# Editing a nanobody against an archaeal DUF192 domain-containing protein

The target is a DUF192 domain-containing protein from Archaea.

Target sequence: MRVLNASRKTVLAESVEECRSFWEQTRGMMFRREVVPLMFTFQKPQTVHLHSWFCPGVMDLVFLDDSWEVVELHSEWAPRRSYRSRQDALILLELPAGTIAHSRTAVGDQVHLVK

Starting nanobody, numbered sequentially along the chain: EVQLVESGGGLVQPGGSLRLSCAASGFTFSDYFMYWVRQAPGKGLEWVATISPDGSEKYYVDSVKGRFTISRDNAKKSLYLQMNSLRAEDTAVYYCARMGDYYDDDDSPEEFFKYRGQGTLVTVSS

The two are predicted to dock like this:
């Protein structure tokens, strides 16, 4: 599955791993060898609580609402941190560091998932 | 209330073995990653091992790989650490731990491993 920024005509991820179950979401990026693109889909829009303990490196966070619009961004989030989103989100993308800047992604942009 | 109770520590010679146990209550044990952490005299908390909620993924600090085995029994709400080939540097108080709730900023092991029991002392000495 590819993730595109339709507003900018750029790519956020060439291949994304989906984390849907409670366990997949709890595991997330922990103990991976490298940062890989992950997509978290929640049951409903909610404040998202995260930690980066045991994550392999710095990552970018993209928060989307139920219309797949970017509602919040957090660039270059370091390991061993906690974060609480300021906006409700239905979908979270955890991406390699620099992806937000390279894709020119901004709040309000429209994101598409392509299978 | 989250409660964790460690047991099974003691005095053992180098090369010996011990099995630690932890009884958990006050939370849905099978939903959480569980951790063993240890604190040597005069030192901070050190992560030792982690096990996934269903027990399928296990991770170890390099210094214990091949010697220690983490396991869990979700029906009994219990966590275990089998420690083999013990060395003097393994001497510490061992804690069963669960991740703390949300906090805003910190690289502190104390906050990440907020829920811990009283610990069980392991002494490896001749």
């Amino acid at each position: 599955m590819r993730v595109l920024n339709a507003s900018r005509k750029t790519v956020l991820a060439e291949s994304v791993e989906e984390c849907r179950s409670f366990w997949e979401q709890t595991r997330g990026m922990m103990f991976r060898r490298e940062v890989v693109p992950l997509m978290f889909t929640f049951q409903k829009p909610q404040t998202v609580h995260l930690h980066s303990w045991f994550c392999p490196g710095v990552m970018d966070l993209v928060f989307l609402d139920d219309s797949w619009e970017v509602v919040e961004l957090h660039s270059e989030w370091a390991p061993r941190r906690s974060y609480r989103s300021r906006q409700d989100a239905l979908i979270l993308l955890e991406l390699p560091a620099g992806t937000i800047a390279h894709s020119r992604t901004a709040v309000g942009d429209q994101v598409h998932l392509v299978k | 209330e989250v409660q964790l109770v460690e047991s099974g520590g003691g005095l053992v010679q180098p090369g010996g073995s011990l099995r630690l146990s932890c009884a958990a209550s006050g939370f849905t044990f099978s939903d959480y990653f569980m951790y063993w952490v240890r604190q040597a005299p005069g030192k901070g908390l050190e992560w030792v091992a982690t096990i996934s909620p269903d027990g399928s993924e296990k991770y170890y600090v390099d210094s214990v790989k091949g010697r220690f085995t983490i396991s869990r029994d979700n029906a009994k709400k219990s966590l275990y650490l089998q420690m083999n080939s013990l060395r003097a540097e393994d001497t510490a108080v061992y804690y069963c731990a669960r991740m703390g709730d949300y906090y805003d900023d910190d690289d502190s092991p104390e906050e990440f491993f907020k829920y811990r029991g009283q610990g069980t002392l392991v002494t490896v000495s001749s």

Nothing here has been measured, and all structures and effects on binding are a model's predictions.

## CDR1 and CDR2 at the target's helix

The first step is F33I, in the binder's CDR1, where Phe33 rests against the target's Thr26, Arg27 and Met30. The variant ranks far lower, so the starting sequence remains the working design. The model cannot place the variant on the target with confidence, which leaves no new contacts to read. Isoleucine branches right beside the backbone, and that shape may fit poorly here.

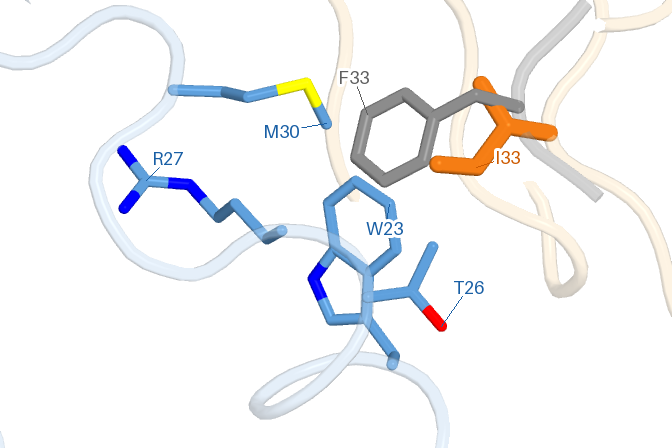
F33I is shown with the old side chain in gray, the new one in orange, and the target's Trp23, Thr26, Arg27 and Met30 in blue. Dashes in these pictures mark polar contacts in a single prediction; the text goes by what most predictions agree on, which may be fewer bonds.

In CDR2, P53F replaces a proline that lies against the target's Trp23. The result is a better predicted binder and becomes the working design. Phe53 keeps the Trp23 contact and also reaches the target's Thr26, about one helical turn away. The larger ring probably covers more of the helix's nonpolar surface than proline can.

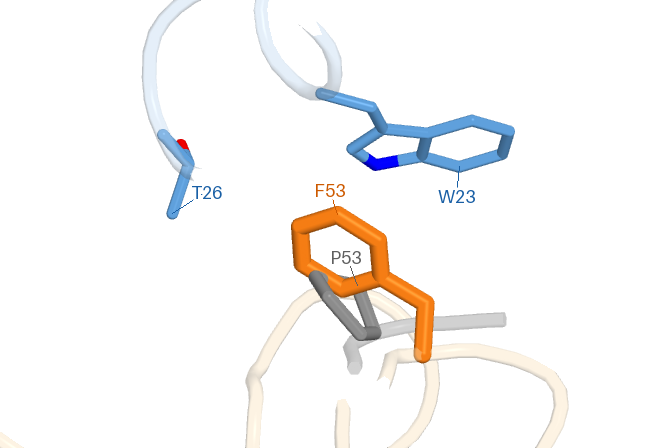
P53F is shown beside the target's Trp23 and Thr26.

## CDR3 at the aromatic patch

F112S changes a CDR3 phenylalanine that nestles among the target's His51, Trp53 and Phe54. This design ranks far lower and is set aside. No reliable bound arrangement emerges for it. A small, polar serine would presumably leave a hollow where the phenylalanine fills the space between the target's rings.

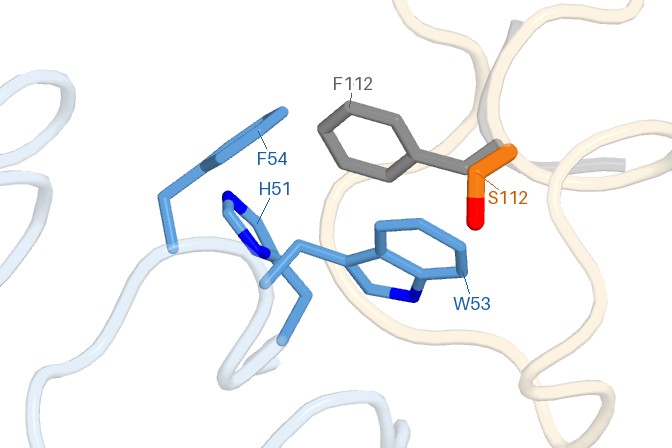
F112S is laid onto the earlier design's pose, with the target's His51, Trp53 and Phe54.

## Around the target's Arg27

The next step, F53P/E57T, returns the binder's Phe53, which touches the target's Trp23 and Thr26, to proline and replaces Glu57, which forms a salt bridge with the target's Arg27. The pair ranks lower, and neither edit is kept. Pro53 reaches only Trp23, Thr57 has no lasting contact, and the binder's Tyr59 loses its hydrogen bond to Arg27. Reduced packing and the lost charge pair may both matter, but this step cannot separate them.

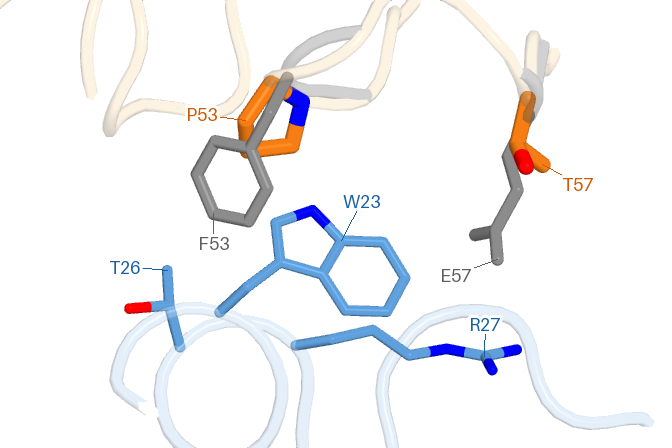
F53P/E57T is shown with the target's Trp23, Thr26 and Arg27.

S52M lengthens a CDR2 serine that makes no consistent contact with the target in the working design. The variant ranks higher, and Met52 is carried forward. The methionine only grazes the target's Arg27, while in CDR3 the binder's Asp107 gains a hydrogen bond to the target's Ser82. A flexible nonpolar chain may suit the hydrocarbon stem of arginine, although so light a touch does not fully explain the gain.

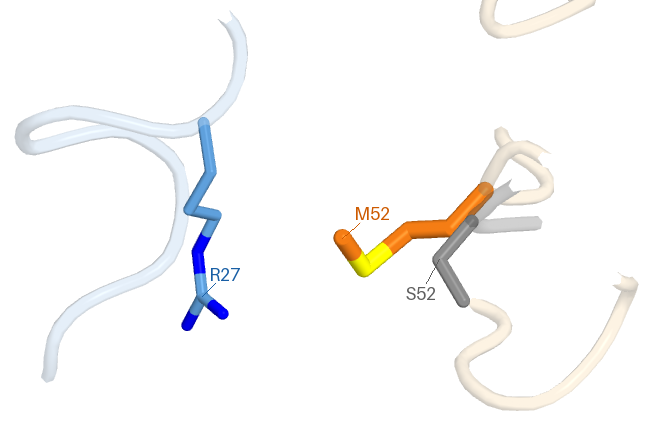
S52M is shown next to the target's Arg27.

F33Y adds a hydroxyl to the binder's Phe33, which now lies against the target's Arg27 and Met30. It gives a poorer predicted binder, so phenylalanine stays. Tyr33 keeps Met30 but touches the target's Thr26 in place of Arg27. The longer, more polar side chain may have to shift to accommodate its hydroxyl.

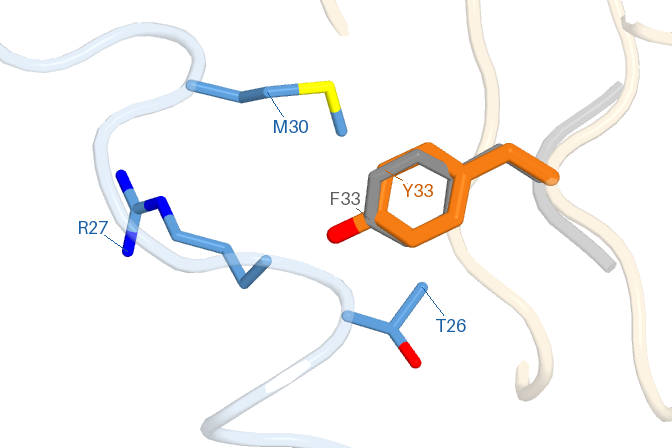
F33Y is shown with the target's Thr26, Arg27 and Met30.

E57T now comes alone, replacing the CDR2 glutamate that pairs with the target's Arg27. The design ranks far lower, and Glu57 is retained. Thr57 again finds no stable partner on the target. Threonine has neither the reach nor the negative charge of glutamate, and with the edit isolated, the missing salt bridge is the likely cause.

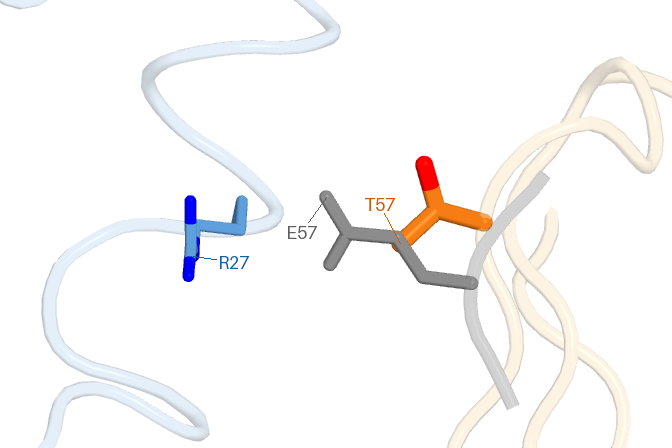
E57T is shown beside the target's Arg27.

## Near the target's His51, Trp53 and Met30

At the base of CDR3, M99L replaces a methionine that leans on the target's His51. The variant is a much poorer predicted binder and is dropped. Leu99 makes only faint contact with His51. Although the two side chains are similar in size and both nonpolar, forked leucine probably cannot follow the path of the longer, unbranched methionine.

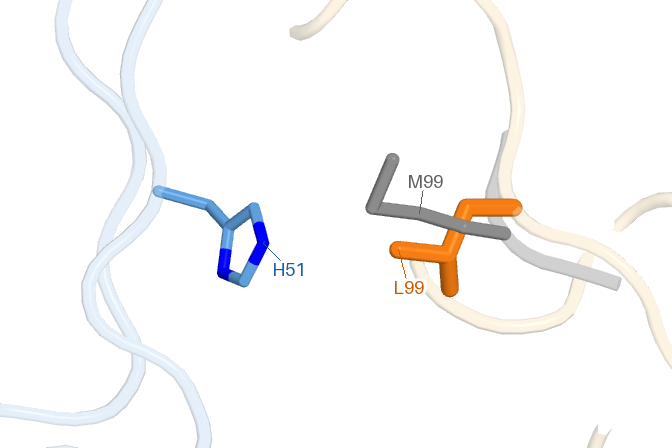
M99L is shown with the target's His51.

P109F puts an aromatic ring in place of a CDR3 proline that sits against the target's Trp53. It ranks lower, leaving the working design unchanged. Phe109 still meets Trp53. Elsewhere, the binder's Tyr102 gains a hydrogen bond to the target's His51, and its Asp107 loses the one to the target's Ser82. These distant changes suggest that proline, which restricts the backbone, helps set the shape of the whole loop.

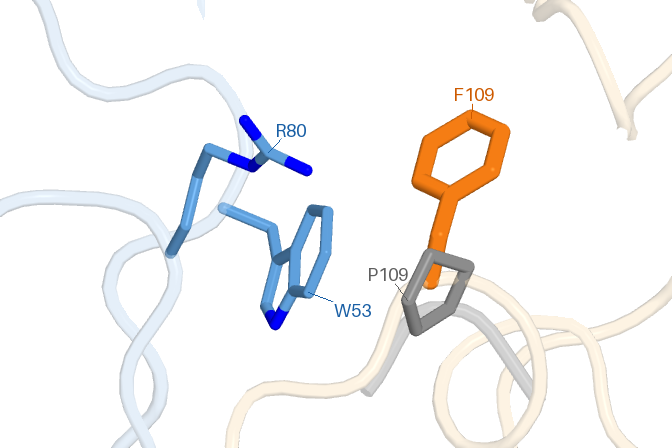
P109F is shown with the target's Trp53 and Arg80.

F33L/D106A edits two loops at once. In CDR1, Phe33 touches the target's Arg27 and Met30, while in CDR3, Asp106 has no steady hold on the target. Together the edits rank higher, and both enter the working design.

Leu33 lies against the target's Thr26 and Met30, and the backbone of Ala106 forms hydrogen bonds with the target's Trp53 and Ser82. Other binder residues adjust: Asp105 makes a backbone hydrogen bond to Ser82, Tyr103 settles against His51, and Met99 moves from His51 to Thr26. Removing an unpaired charge may let CDR3 lie closer to the target, and leucine may fit because it has neither isoleucine's early branch nor tyrosine's hydroxyl. Neither edit is tested alone, so the gain belongs to the pair.

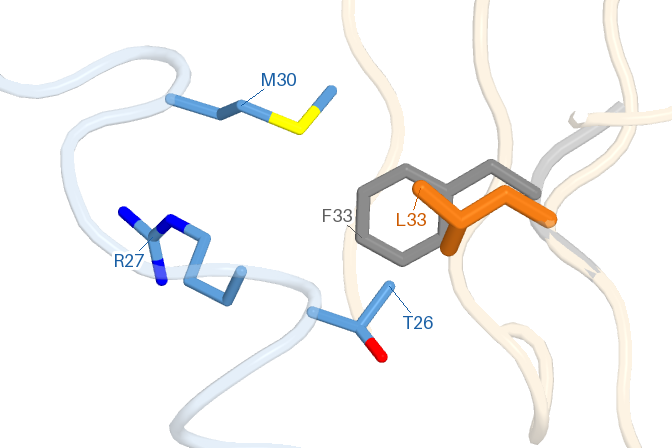
F33L is shown with the target's Thr26, Arg27 and Met30.

## CDR3 along the target's strands

Y102H exchanges one ring for another where the binder's Tyr102 rests on the target's His49. The variant ranks far lower and is not kept. His102 still rests on His49, so the contacts do not explain the drop. The smaller, more polar ring may simply cover this surface less well.

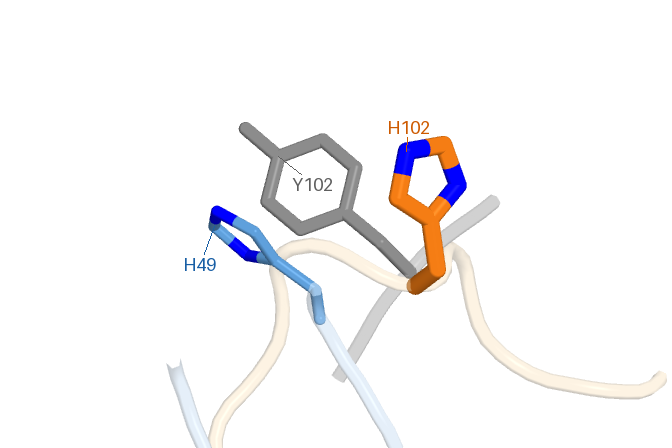
Y102H is shown beside the target's His49.

One position along, Y103G removes the binder side chain that lies against the target's His51. This makes a better predicted binder, and Gly103 joins the working design. Its backbone forms a hydrogen bond with the target's Arg84, and the neighboring Tyr102 gains hydrogen bonds to the target's backbone at Thr47 and His49. In exchange, the binder's Leu33 and Met99 leave Thr26, and Asp105 loses its backbone bond to Ser82. Glycine's small size and flexibility probably let the loop settle against the strands in a way that outweighs those losses.

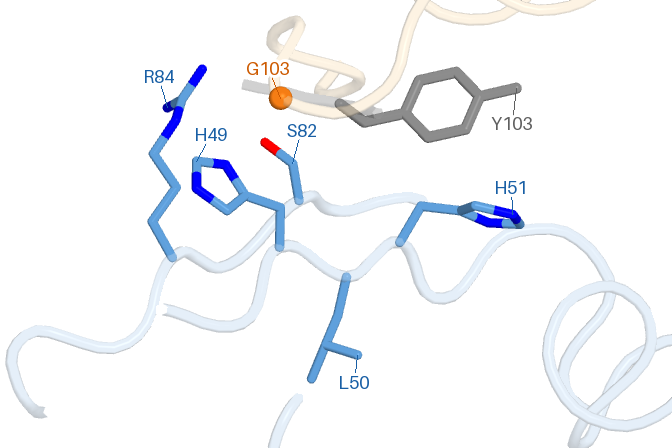
Y103G is shown with the target's His49, Leu50, His51, Ser82 and Arg84.

A106P alters the binder alanine whose backbone bonds to the target's Trp53 and Ser82. The design ranks far lower, so Ala106 stays. The model finds no convincing way to seat this variant. Proline lacks an amide hydrogen and allows few backbone angles, either of which could disrupt a segment that meets the target through its main chain.

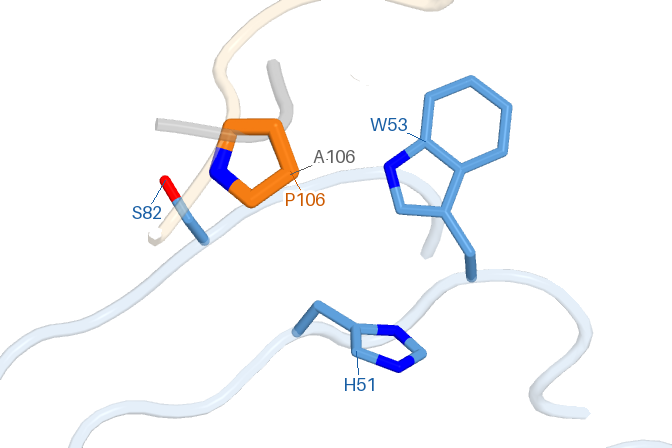
A106P is laid onto the earlier design's pose, with the target's His51, Trp53 and Ser82.

## The aromatic patch and its neighboring strands

S108D places a negative charge where the binder's Ser108 brushes the target's Trp53. A much poorer predicted binder results, and the edit is discarded. Asp108 touches Trp53 just as lightly, but the loop's other contacts shift. The binder's Tyr102 loses its bond to the target's Thr47 backbone and meets His51, Gly103 switches its backbone bond from Arg84 to Ser82, and Ala106 rests on Ser82 without bonding to it. Repulsion from the binder's nearby Asp105 and Asp107 may drive this rearrangement.

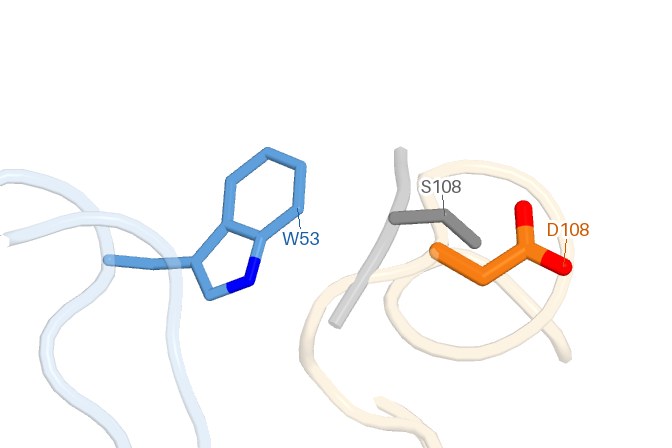
S108D is shown next to the target's Trp53.

F112Y adds a hydroxyl to the binder ring that sits among the target's His51, Trp53 and Phe54. It ranks far lower, and Phe112 remains. Tyr112 touches the same residues, so the contacts alone give no reason. The hydroxyl may be crowded or buried without a partner. Taken with the serine variant, this suggests a site that needs both bulk and a nonpolar tip.

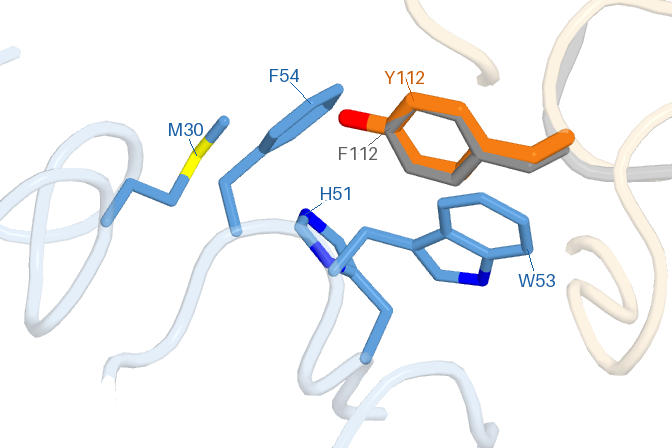
F112Y is shown with the target's Met30, His51, Trp53 and Phe54.

F113Y makes the same change at the binder's Phe113, which lies against the target's Phe54. The variant is a far poorer predicted binder and is set aside. Tyr113 scarcely reaches Phe54, possibly because the ring moves away to give its hydroxyl room or access to water.

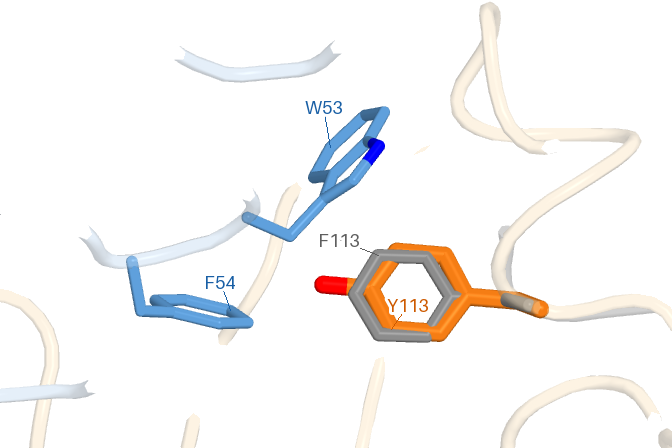
F113Y is shown with the target's Trp53 and Phe54.

M99L returns, this time in a design carrying Leu33, Gly103 and Ala106, where Met99 again touches the target's His51. It ranks far lower here too, and methionine is kept. Leu99 only skims the target's Thr26 and His51. The same outcome in two backgrounds supports the idea that this position needs methionine's reach and flexibility.

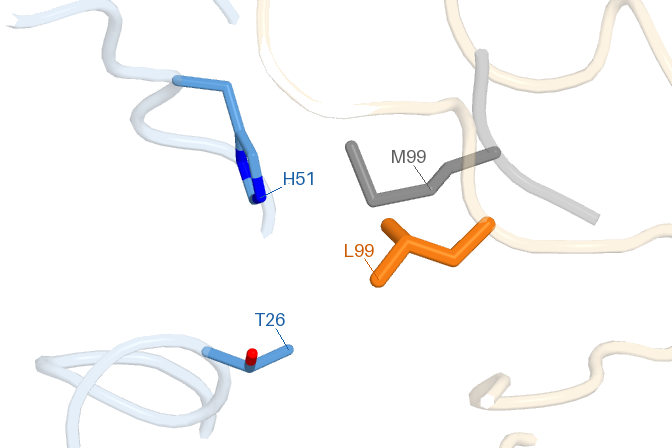
M99L is shown with the target's Thr26 and His51.

G103Y/S108D restores tyrosine at the binder's Gly103, whose backbone bonds to the target's Arg84, and replaces Ser108, which lightly touches the target's Trp53. The combination ranks far lower, and neither edit is adopted. Tyr103 only grazes the target's His49, as Asp108 does Trp53. The binder's Tyr102 loses its bonds to the target's backbone at Thr47 and His49, and Asp107 loses its bond to the backbone of Ser82. Both incoming residues are disfavored in earlier single comparisons, so both may help unsettle the loop.

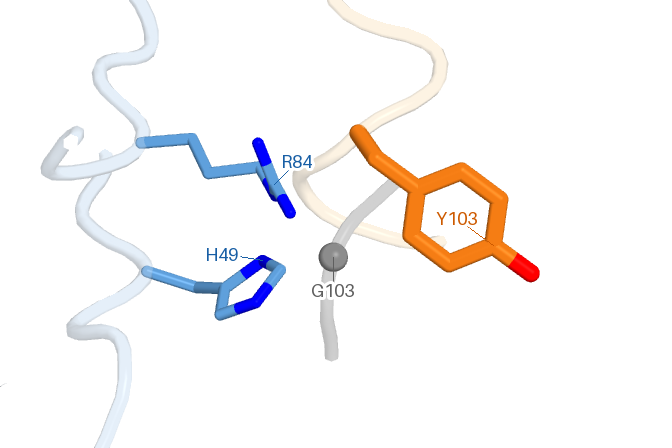
G103Y is shown with the target's His49 and Arg84.

## The whole interface

The best design overall carries F33L/S52M/P53F/Y103G/D106A. It ranks far higher than the start, and its interface is modelled with confidence.

Final sequence: EVQLVESGGGLVQPGGSLRLSCAASGFTFSDYLMYWVRQAPGKGLEWVATIMFDGSEKYYVDSVKGRFTISRDNAKKSLYLQMNSLRAEDTAVYYCARMGDYGDDADSPEEFFKYRGQGTLVTVSS

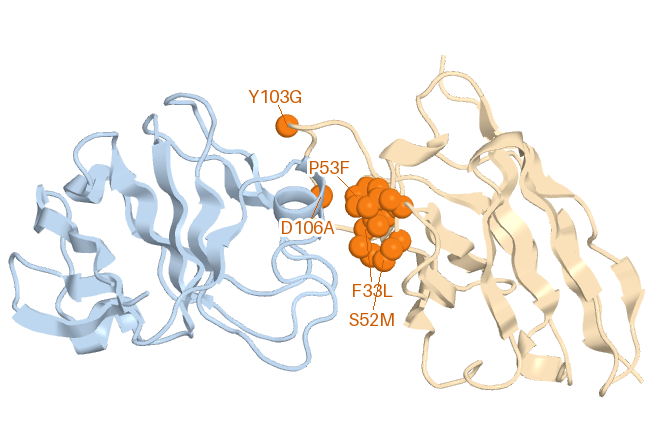
The final complex is shown with the target in pale blue, the binder in pale orange, and the side chains that differ from the start as orange spheres.

At the target's helix, the predictions favor nonpolar packing beside a charge pair. The binder's Phe53 covers Trp23 and Thr26, while its Met52 lies along Arg27 and its Glu57 forms the salt bridge. Leucine suits binder position 33, against the target's Met30, at least in combination with Ala106. Isoleucine or tyrosine at 33 and threonine at 57 are disfavored.

At the target's His51, Trp53 and Phe54, the predictions favor closely fitted nonpolar side chains on the binder: flexible methionine at 99, rigid proline at 109, and phenylalanine at 112 and 113. Even conservative changes, such as leucine at 99 or a hydroxyl on either phenylalanine, carry a large predicted cost. The binder's Asp31, Tyr35, Trp47, Thr50 and Tyr59 add packing across the target's Phe22, Phe31 and Phe54, but no step tests them.

Along the target's strands, the predictions favor a CDR3 that lies close enough for backbone hydrogen bonds. The binder's Tyr102 reaches the target's main chain at Thr47 and His49, and the small Gly103 and Ala106 bond through their own backbones. Its Asp105 pairs with the target's Arg84, and its Asp107 bonds to Ser82. The changes to avoid are those that appear to disturb this arrangement: histidine at 102, a bulky ring at 103, proline at 106 and an added negative charge at 108.